Substitutions in an antibody Fv directed at a DUF4116 protein

The target is a DUF4116 domain-containing protein from Providencia alcalifaciens.

Target sequence: LLAVQSRGSSFRYASDACRDDFDLVLAAIENSPLFSVLKFASERVKNNKELVLEAVQNHGLSIEFASDALKNDLDVVTAAVESNKKALMFVSDEMKKLLSK

Starting Fv, with heavy (H:) and light (L:) chains each numbered sequentially: VH: EVQLLESGGGVVQPGGSLRLSCAASGFTFSIYKMNWVRQAPGRGLEWVSAISSLGDRTYYADSVKGRFTISRDNSKNTLYLQMNSLRAEDTAVYYCAKIDKNIDPDSDVPNRAYWGQGTLVTVSS VL: DIVMTQSPLSLPVTPGEPASISCRSSQSLLASNGVNALDWYLQKPGQSPQLLIYLASNRASGVPDRFSGSGSGTDFTLKISRVEAEDVGVYYCMQLFQVSLTFGQGTRLEIK

A model of the two together, with the target as the first chain:
């Protein structure tokens, strides 16, 4: 737990229960600017909008690991693309059209 | 382009209350975390509080915890700081700040930080 | 909280000469992707803080190339290759590794 709070990259070695813990995942995101914490989180956590918004604000390419539902959420997609234009590679053609309006 | 305009500062007695506002424009306010940072006269910068983009998580410096409440209204693009039980050491210029924590090495977003002009809060008897 | 320590706290400089400001953090600011979560600000007299350098080494928009940042982990440096009169003000380093942002004490740069 303390290792996750101080260094988010160690999250890849956490147990399944830890990967599904919202408070742990949020602590990992908030206390270490994280590259890929979302990659190792459970599918339930990947579908949490608050956590995903925090992750993409730190690193826009994190949208790759969001749930399919959140990859179609205009707020999440906008945040990811404003963070890094390359995030468009993970955005559906339908969402790309909505962004261009 | 990006503008942050603080208001609500003034003179208040110890134990009093003030509510600061920060009107935001020129960016998509609702998807960014926002901060309050203060600066006592002649002193350095001190972070006070932050609020998540959706407003559902709030964070406070120990010096203000329990006395200050940060909030936001995304429909009005406005950030707030409710300050209660004010003390002389709370005297400062209070800045509203958008501070982007983007650590993406491939990012091409050029503007990572915007600060308002600040609003002065003076707590004196 | 991550403690940020700047030196020197006062920096009188002759115009045209170089200046160097050190910032040390109580823990590593190195993110898992190899980027350091450290920004530099300048607060000119009577103004709000303005971003100079982000993520240790990247100049913000409009910042002259005489400003440069370097360092990694816990030790960071801001350099001004040739100080100009407009560079007067207080320089702050700030960590953004944690939600609770912390600043160095500030370095007051003055022209001699």
């Amino acid at each position: 737990l303390l290792a996750v709070q101080s260094r988010g990259s160690s999250f890849r070695y956490a147990s399944d229960a830890c990967r599904d813990d919202f408070d742990l995942v949020l602590a990992a995101i908030e206390n270490s600017p994280l590259f890929s914490v979302l990659k190792f989180a459970s599918e339930r956590v990947k579908n949490n909008k608050e956590l995903v918004l925090e992750a993409v604000q730190n690193h826009g390419l994190s949208i790759e690991f969001a749930s399919d539902a959140l990859k179609n959420d205009l707020d999440v997609v906008t945040a990811a693309v404003e963070s890094n234009k390359k995030a468009l590679m993970f955005v559906s053609d339908e969402m790309k059209k909505l962004l261009s309006k | 382009e990006v503008q942050l305009l603080e208001s609500g500062g003034g003179v208040v007695q110890p134990g009093g209350s003030l509510r600061l506002s920060c009107a935001a424009s020129g960016f998509t306010f609702s998807i960014y975390k926002m901060n309050w940072v203060r600066q006592a006269p002649g002193r350095g910068l001190e972070w006070v509080s932050a609020i998540s983009s959706l407003g559902d998580r709030t964070y406070y410096a120990d010096s203000v915890k329990g006395r200050f409440t940060i909030s936001r209204d995304n429909s009005k693009n406005t950030l707030y700081l409710q300050m209660n039980s004010l003390r002389a050491e709370d005297t400062a210029v209070y800045y509203c700040a958008k501070i982007d924590k983007n650590i993406d090495p491939d990012s091409d977003v050029p503007n990572r930080a915007y600060w308002g002009q600040g609003t002065l809060v003076t707590v004196s008897s | 909280d991550i403690v940020m320590t700047q030196s020197p706290l006062s920096l009188p400089v002759t115009p045209g000469e170089p200046a160097s400001i050190s910032c040390r953090s109580s823990q590593s600011l190195l993110a898992s992707n190899g980027v350091n979560a450290l920004d530099w600000y300048l607060q000119k007299p009577g103004q709000s803080p303005q971003l100079l350098i982000y993520l240790a080494s990247n100049r913000a928009s409009g910042v002259p190339d005489r400003f440069s940042g370097s360092g990694s982990g816990t030790d960071f440096t801001l350099k001004i290759s040739r100080v100009e009169a407009e560079d007067v003000g207080v320089y702050y380093c700030m960590q953004l590794f944690q939600v609770s942002l912390t600043f160095g004490q500030g370095t007051r740069l003055e022209i001699k």

All structures and effects described here come from computational prediction, and binding has not been measured.

The first variant is L:p.Asn33Arg/L:p.Phe97Leu. In the starting design, L:Asn33 in CDR-L1 rests against target Phe35, and L:Phe97 in CDR-L3 covers target Asn31, Ser32 and Pro33. The pair is predicted to be tolerated without benefit, so the starting design remains the running best. Both new side chains only graze the target, and the contacts do not explain why this looser fit costs so little.

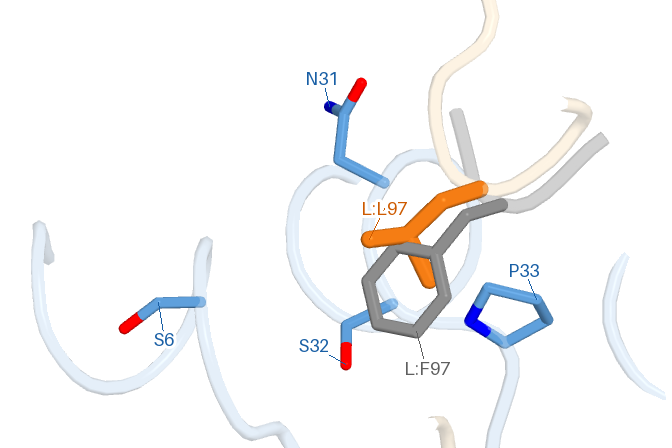
L:p.Phe97Leu beside target Ser6, Asn31, Ser32 and Pro33, with the old side chain in gray, the new one in orange and target residues in blue. Each close-up shows one of several predicted models, with close polar atoms joined by dashes; only those that persist from model to model count as bonds in the text.

H:p.Lys101Glu reverses the charge of a CDR-H3 residue that lightly brushes target Glu30, Gln57 and Asn58. Predicted affinity falls sharply, and the substitution is discarded. No reliable arrangement of the complex emerges, but a plausible cause is repulsion between the new carboxylate and target Glu30.

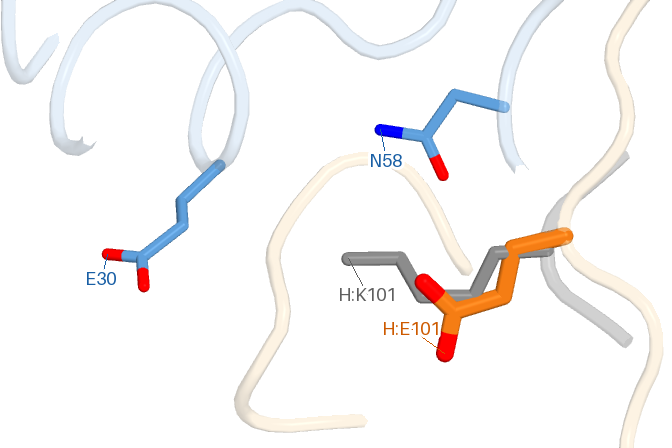
H:p.Lys101Glu with target Glu30 and Asn58.

In the same loop, H:p.Asp104Glu lengthens a side chain that lies against target His59 and hydrogen bonds to both His59 and Asn84. The variant ranks level with the running best and is not retained. Glutamate keeps both bonds and also reaches the backbone of target Gly60 and Leu61. However, H:Asn102 and H:Ser107 lose their bonds to the backbone of target Ser83, so gains and losses may cancel.

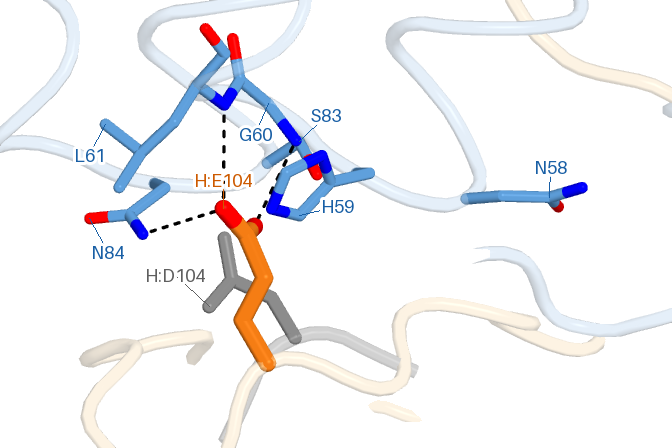
H:p.Asp104Glu among target His59, Gly60, Leu61, Ser83 and Asn84.

H:p.Ser53Asp/H:p.Asp108Asn alters a CDR-H2 serine in marginal contact with target Leu53 and a CDR-H3 aspartate that forms a salt bridge with target Lys85. The calculation strongly disfavors the pair. The binding mode is too uncertain to supply new contacts. Neutralizing the partner of Lys85 could be responsible, as could adding an acid to a loop that faces target Glu50.

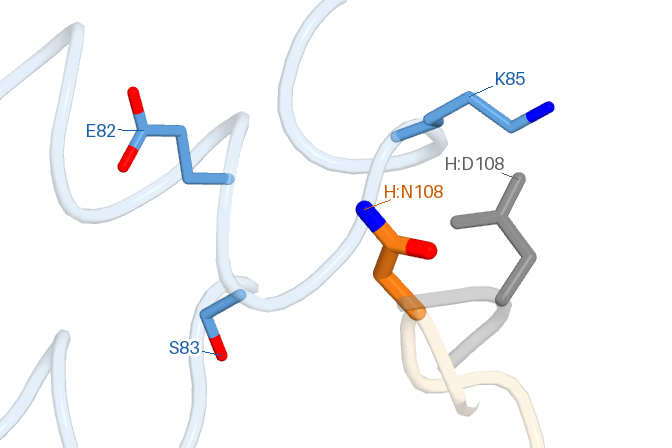
H:p.Asp108Asn near target Glu82, Ser83 and Lys85.

H:p.Arg57Lys preserves the charge of a CDR-H2 residue that leans on target Leu26 and Glu50 and pairs with target Glu30. Predicted affinity is essentially unchanged, and arginine stays. Lysine keeps only the Leu26 contact, but its neighbors may compensate: H:Ser52 and H:Ser53 gain hydrogen bonds to target Glu50 and Gln57, respectively, and H:Leu54 meets target Lys49.

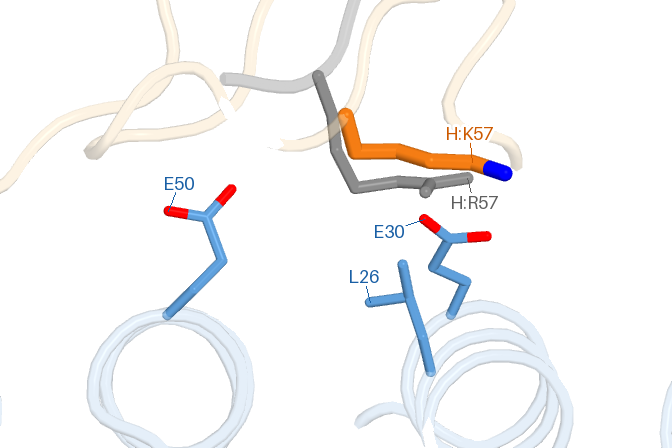
H:p.Arg57Lys with target Leu26, Glu30 and Glu50.

H:p.Asp104Tyr puts an aromatic ring in place of the carboxylate that bonds to target His59 and Asn84. This variant ranks lower than the running best. It cannot be placed on the target with confidence. Since glutamate is tolerated here, the site probably accepts some extra length but prefers a carboxylate to a bulky, neutral ring.

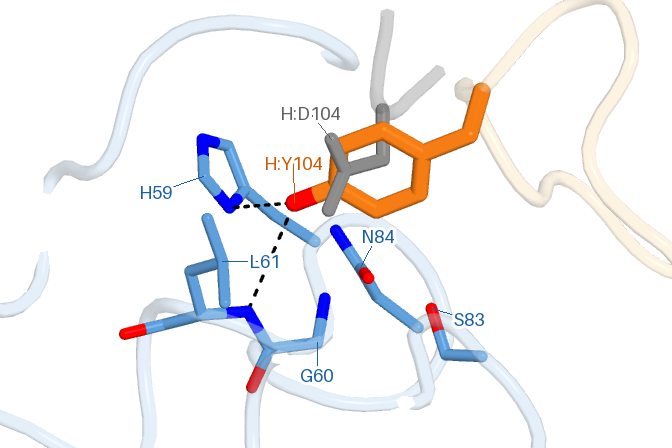
H:p.Asp104Tyr among target His59, Gly60, Leu61, Ser83 and Asn84.

H:p.Lys101Arg offers a different cation where lysine only skims target Glu30, Gln57 and Asn58. Predicted affinity rises greatly, and the variant becomes the running best. Arginine forms a salt bridge with target Glu54 and a hydrogen bond to the backbone of target Glu30, while CDR-H2 gains several contacts. Its longer reach and multiple hydrogen bond donors probably let it engage partners that lysine misses. An acidic site would also account for the strongly negative predicted effect of glutamate here.

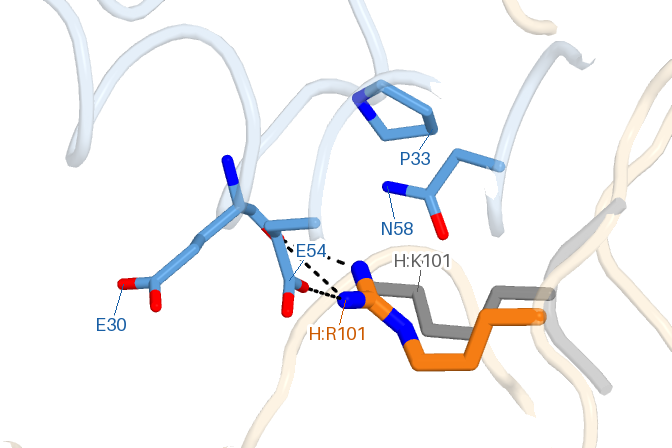
H:p.Lys101Arg with target Glu30, Pro33, Glu54 and Asn58.

On this background, H:p.Asn102Gln extends the adjacent amide, which hydrogen bonds to both the side chain and the backbone of target Ser83. The predicted effect is neutral, so asparagine is kept. Glutamine retains only the backbone bond. H:Ser107 also picks up that backbone, one of several small exchanges that appear to balance out.

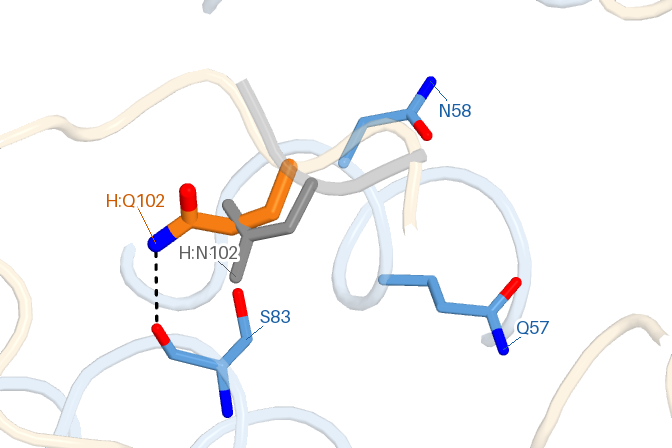
H:p.Asn102Gln beside target Gln57, Asn58 and Ser83.

L:p.Phe97Leu/L:p.Val99Ala shrinks two CDR-L3 side chains, the first lying on target Ser32 and Pro33 and the second on target Glu30. The combination is predicted to be severely damaging. Leucine packs against Pro33 alone, alanine meets Glu30 only through a backbone hydrogen bond, and CDR-H2 loses contacts with target Lys49 and Glu50. The earlier tolerance of leucine casts suspicion on the loss of valine, but both the background and the accompanying substitution differ, so the cause is not isolated.

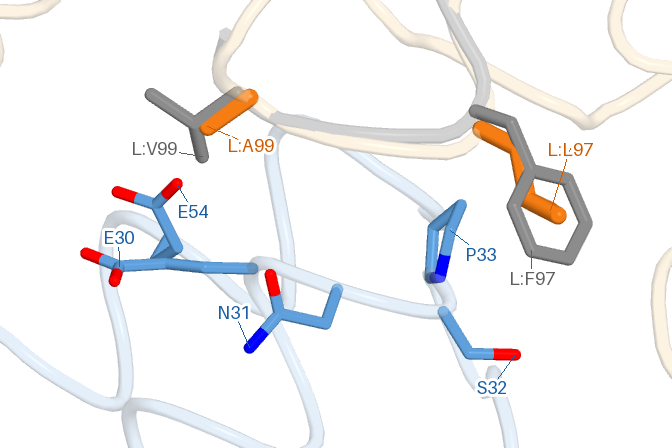
L:p.Phe97Leu/L:p.Val99Ala with target Glu30, Asn31, Ser32 and Pro33.

H:p.Asp56Glu lengthens a CDR-H2 acid that sits against target Glu50, close to its like charge, and bonds to it through the binder backbone. The substitution is favored by the calculation and joins the running best. Glutamate makes the same contacts, so these do not explain the gain. Elsewhere, H:Arg101 shifts its hydrogen bond from the backbone of target Glu30 to that of Ile29, H:Ser107 bonds to target Ser83, and L:Gln98 meets target Asn31. The same shifts accompany the neutral H:p.Asn102Gln, which makes them an uncertain explanation.

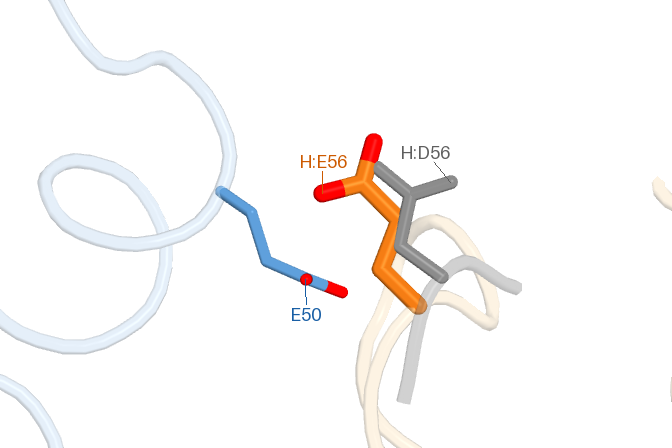
H:p.Asp56Glu next to target Glu50.

H:p.Ile31Arg/L:p.Ala31Tyr changes the first CDR of each chain. H:Ile31 nestles against target Asp75, Thr78 and Ala79, with a backbone bond to target Gln57, whereas L:Ala31 hardly reaches target Pro33. The variant ranks far lower. This is despite new salt bridges from arginine to target Asp75 and Glu82, and packing of tyrosine on Pro33. The Ala79 contact disappears, as do those of H:Leu54 with target Leu53 and H:Ile103 with target Phe35. Lost nonpolar packing may outweigh the added charge pairs, though either substitution could be responsible.

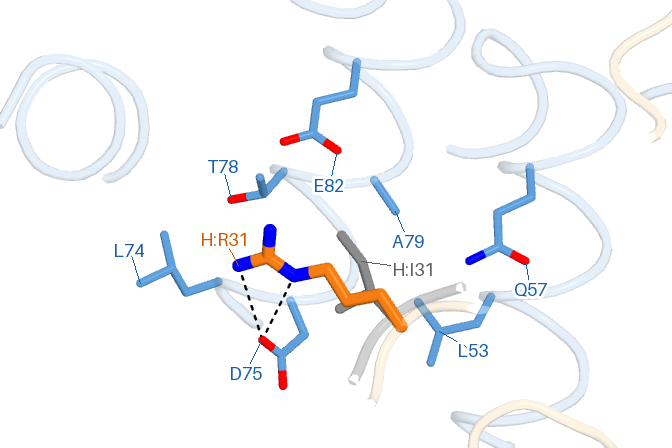
H:p.Ile31Arg among target Gln57, Asp75, Thr78, Ala79 and Glu82.

H:p.Asp106Tyr/L:p.Phe97Ile replaces a CDR-H3 aspartate with no lasting target contact and the ring that spans target Asn31, Ser32 and Pro33. The predicted effect is negative. Tyrosine finds no stable partner, isoleucine touches only Pro33, and L:Gln98 loses Asn31. Reduced coverage by a beta-branched side chain may contribute, but an effect of tyrosine on the shape of CDR-H3 cannot be excluded.

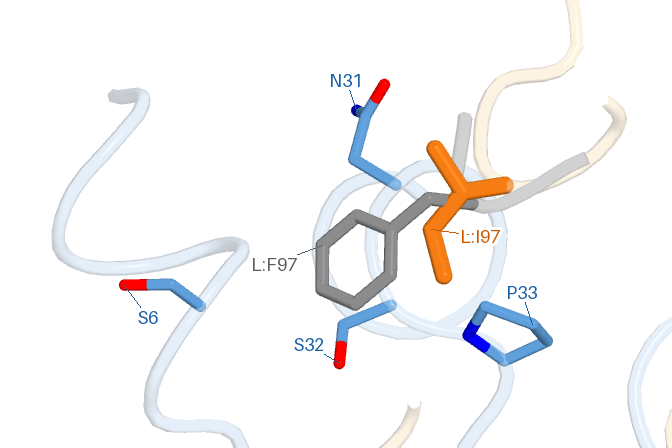
L:p.Phe97Ile beside target Ser6, Asn31, Ser32 and Pro33.

H:p.Ser52His/H:p.Asp106Glu changes that same unengaged aspartate together with a CDR-H2 serine that touches and hydrogen bonds to target Glu50. Predicted affinity falls steeply, and neither substitution is kept. Histidine stays against Glu50 without the hydrogen bond, while H:Glu106 gains a salt bridge with target Lys86. An imidazole may fit poorly where a small hydroxyl sits, although the two effects cannot be separated.

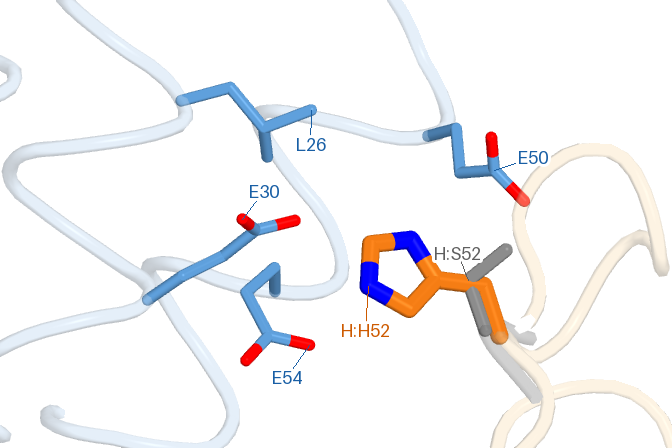
H:p.Ser52His with target Leu26, Glu30, Glu50 and Glu54.

H:p.Ser30Asn/H:p.Ser53Ala replaces two serines, one in CDR-H1 without a consistent partner and one in CDR-H2 that hydrogen bonds to target Gln57. The pair is predicted to be advantageous, and both substitutions enter the running best. H:Asn30 bonds to target Asp75, while H:Ala53 gives up the Gln57 bond and only brushes target Glu50 and Leu53. The gain may reflect the reach of the amide, the fit of a methyl group beside Leu53, or both.

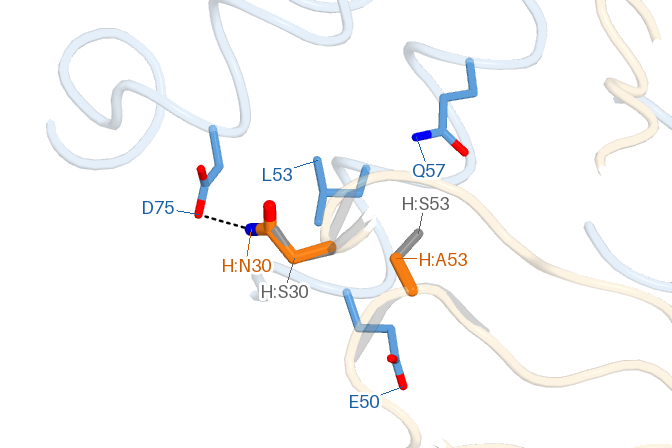
H:p.Ser30Asn/H:p.Ser53Ala with target Glu50, Leu53, Gln57 and Asp75.

L:p.Ala31Val enlarges the CDR-L1 residue at the edge of target Pro33. The calculation shows no clear preference, and alanine remains. Valine does settle against Pro33, and CDR-H3 adds contacts with target His59 and Ser83. H:Arg101, however, loses a bond to the backbone of target Ser32, which may offset these gains.

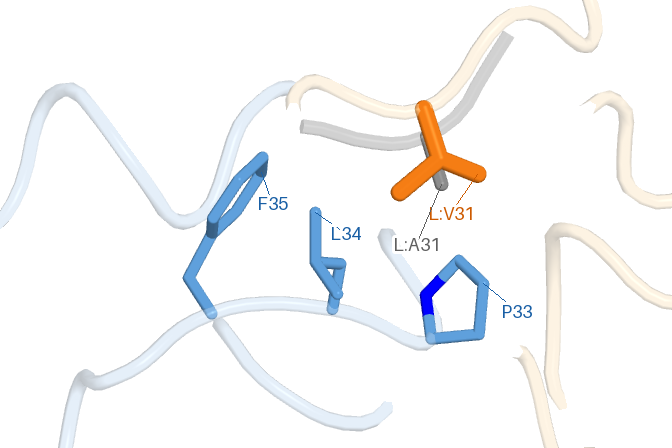
L:p.Ala31Val near target Pro33, Leu34 and Phe35.

L:p.Ser100Arg introduces a positive charge at a CDR-L3 position with no persistent target contact. The variant ranks about the same and is not adopted. Arginine also remains unengaged, suggesting that added charge offers little without a partner in reach.

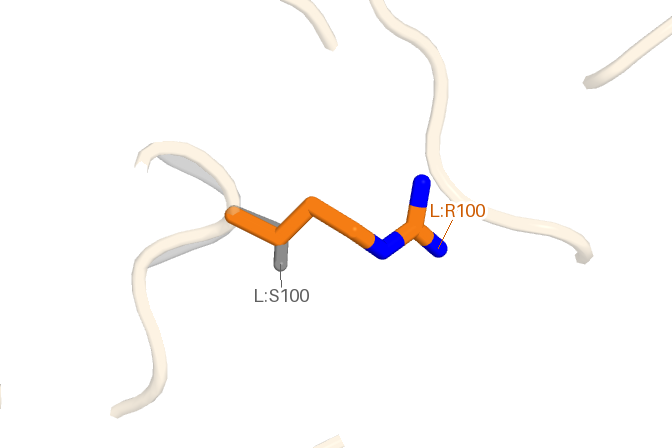
L:p.Ser100Arg, with no target residue near enough to be drawn.

The best design overall carries H:p.Ser30Asn/H:p.Ser53Ala/H:p.Asp56Glu/H:p.Lys101Arg and an unchanged light chain. It ranks far higher than the starting design, and its interface is predicted with confidence.

Final Fv: VH: EVQLLESGGGVVQPGGSLRLSCAASGFTFNIYKMNWVRQAPGRGLEWVSAISALGERTYYADSVKGRFTISRDNSKNTLYLQMNSLRAEDTAVYYCAKIDRNIDPDSDVPNRAYWGQGTLVTVSS VL: DIVMTQSPLSLPVTPGEPASISCRSSQSLLASNGVNALDWYLQKPGQSPQLLIYLASNRASGVPDRFSGSGSGTDFTLKISRVEAEDVGVYYCMQLFQVSLTFGQGTRLEIK

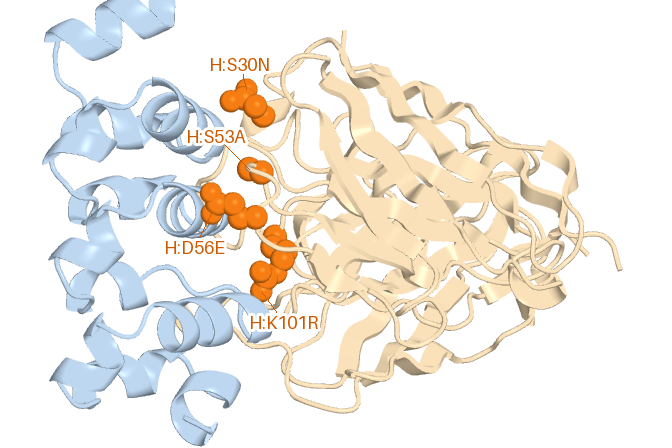
The whole final complex, with the target in pale blue, the binder in pale orange and the substituted side chains as orange spheres.

The predictions favor a binder that meets the target's acidic helical surface with well-placed cations. The clearest preference is for H:Arg101, which joins H:Lys33 in pairing with target Glu54 and also bonds to the target backbone. H:Arg57 and H:Tyr59 engage target Glu30, although lysine can replace that arginine. Around target Glu50, the favored CDR-H2 has small residues in H:Ser52 and H:Ala53, a nonpolar H:Leu54, and H:Glu56 in preference to aspartate. Polar contacts run from H:Asn30 to target Asp75, from H:Tyr32 to target Glu82, from the amide of H:Asn102 to target Ser83, and from the carboxylate of H:Asp104 to target Asn84. Nonpolar packing comes from H:Ile31 on target Thr78 and Ala79, and from H:Ile103, L:Phe97 and L:Val99 along the target stretch from Glu30 to Phe35.

The predictions argue against an acid in place of H:Arg101 and tyrosine in place of H:Asp104. Less certainly, because the evidence comes from paired substitutions, they disfavor shrinking both CDR-L3 hydrophobic residues, placing bulk or charge at the small CDR-H2 positions, neutralizing H:Asp108, and trading the packing of H:Ile31 for salt bridges.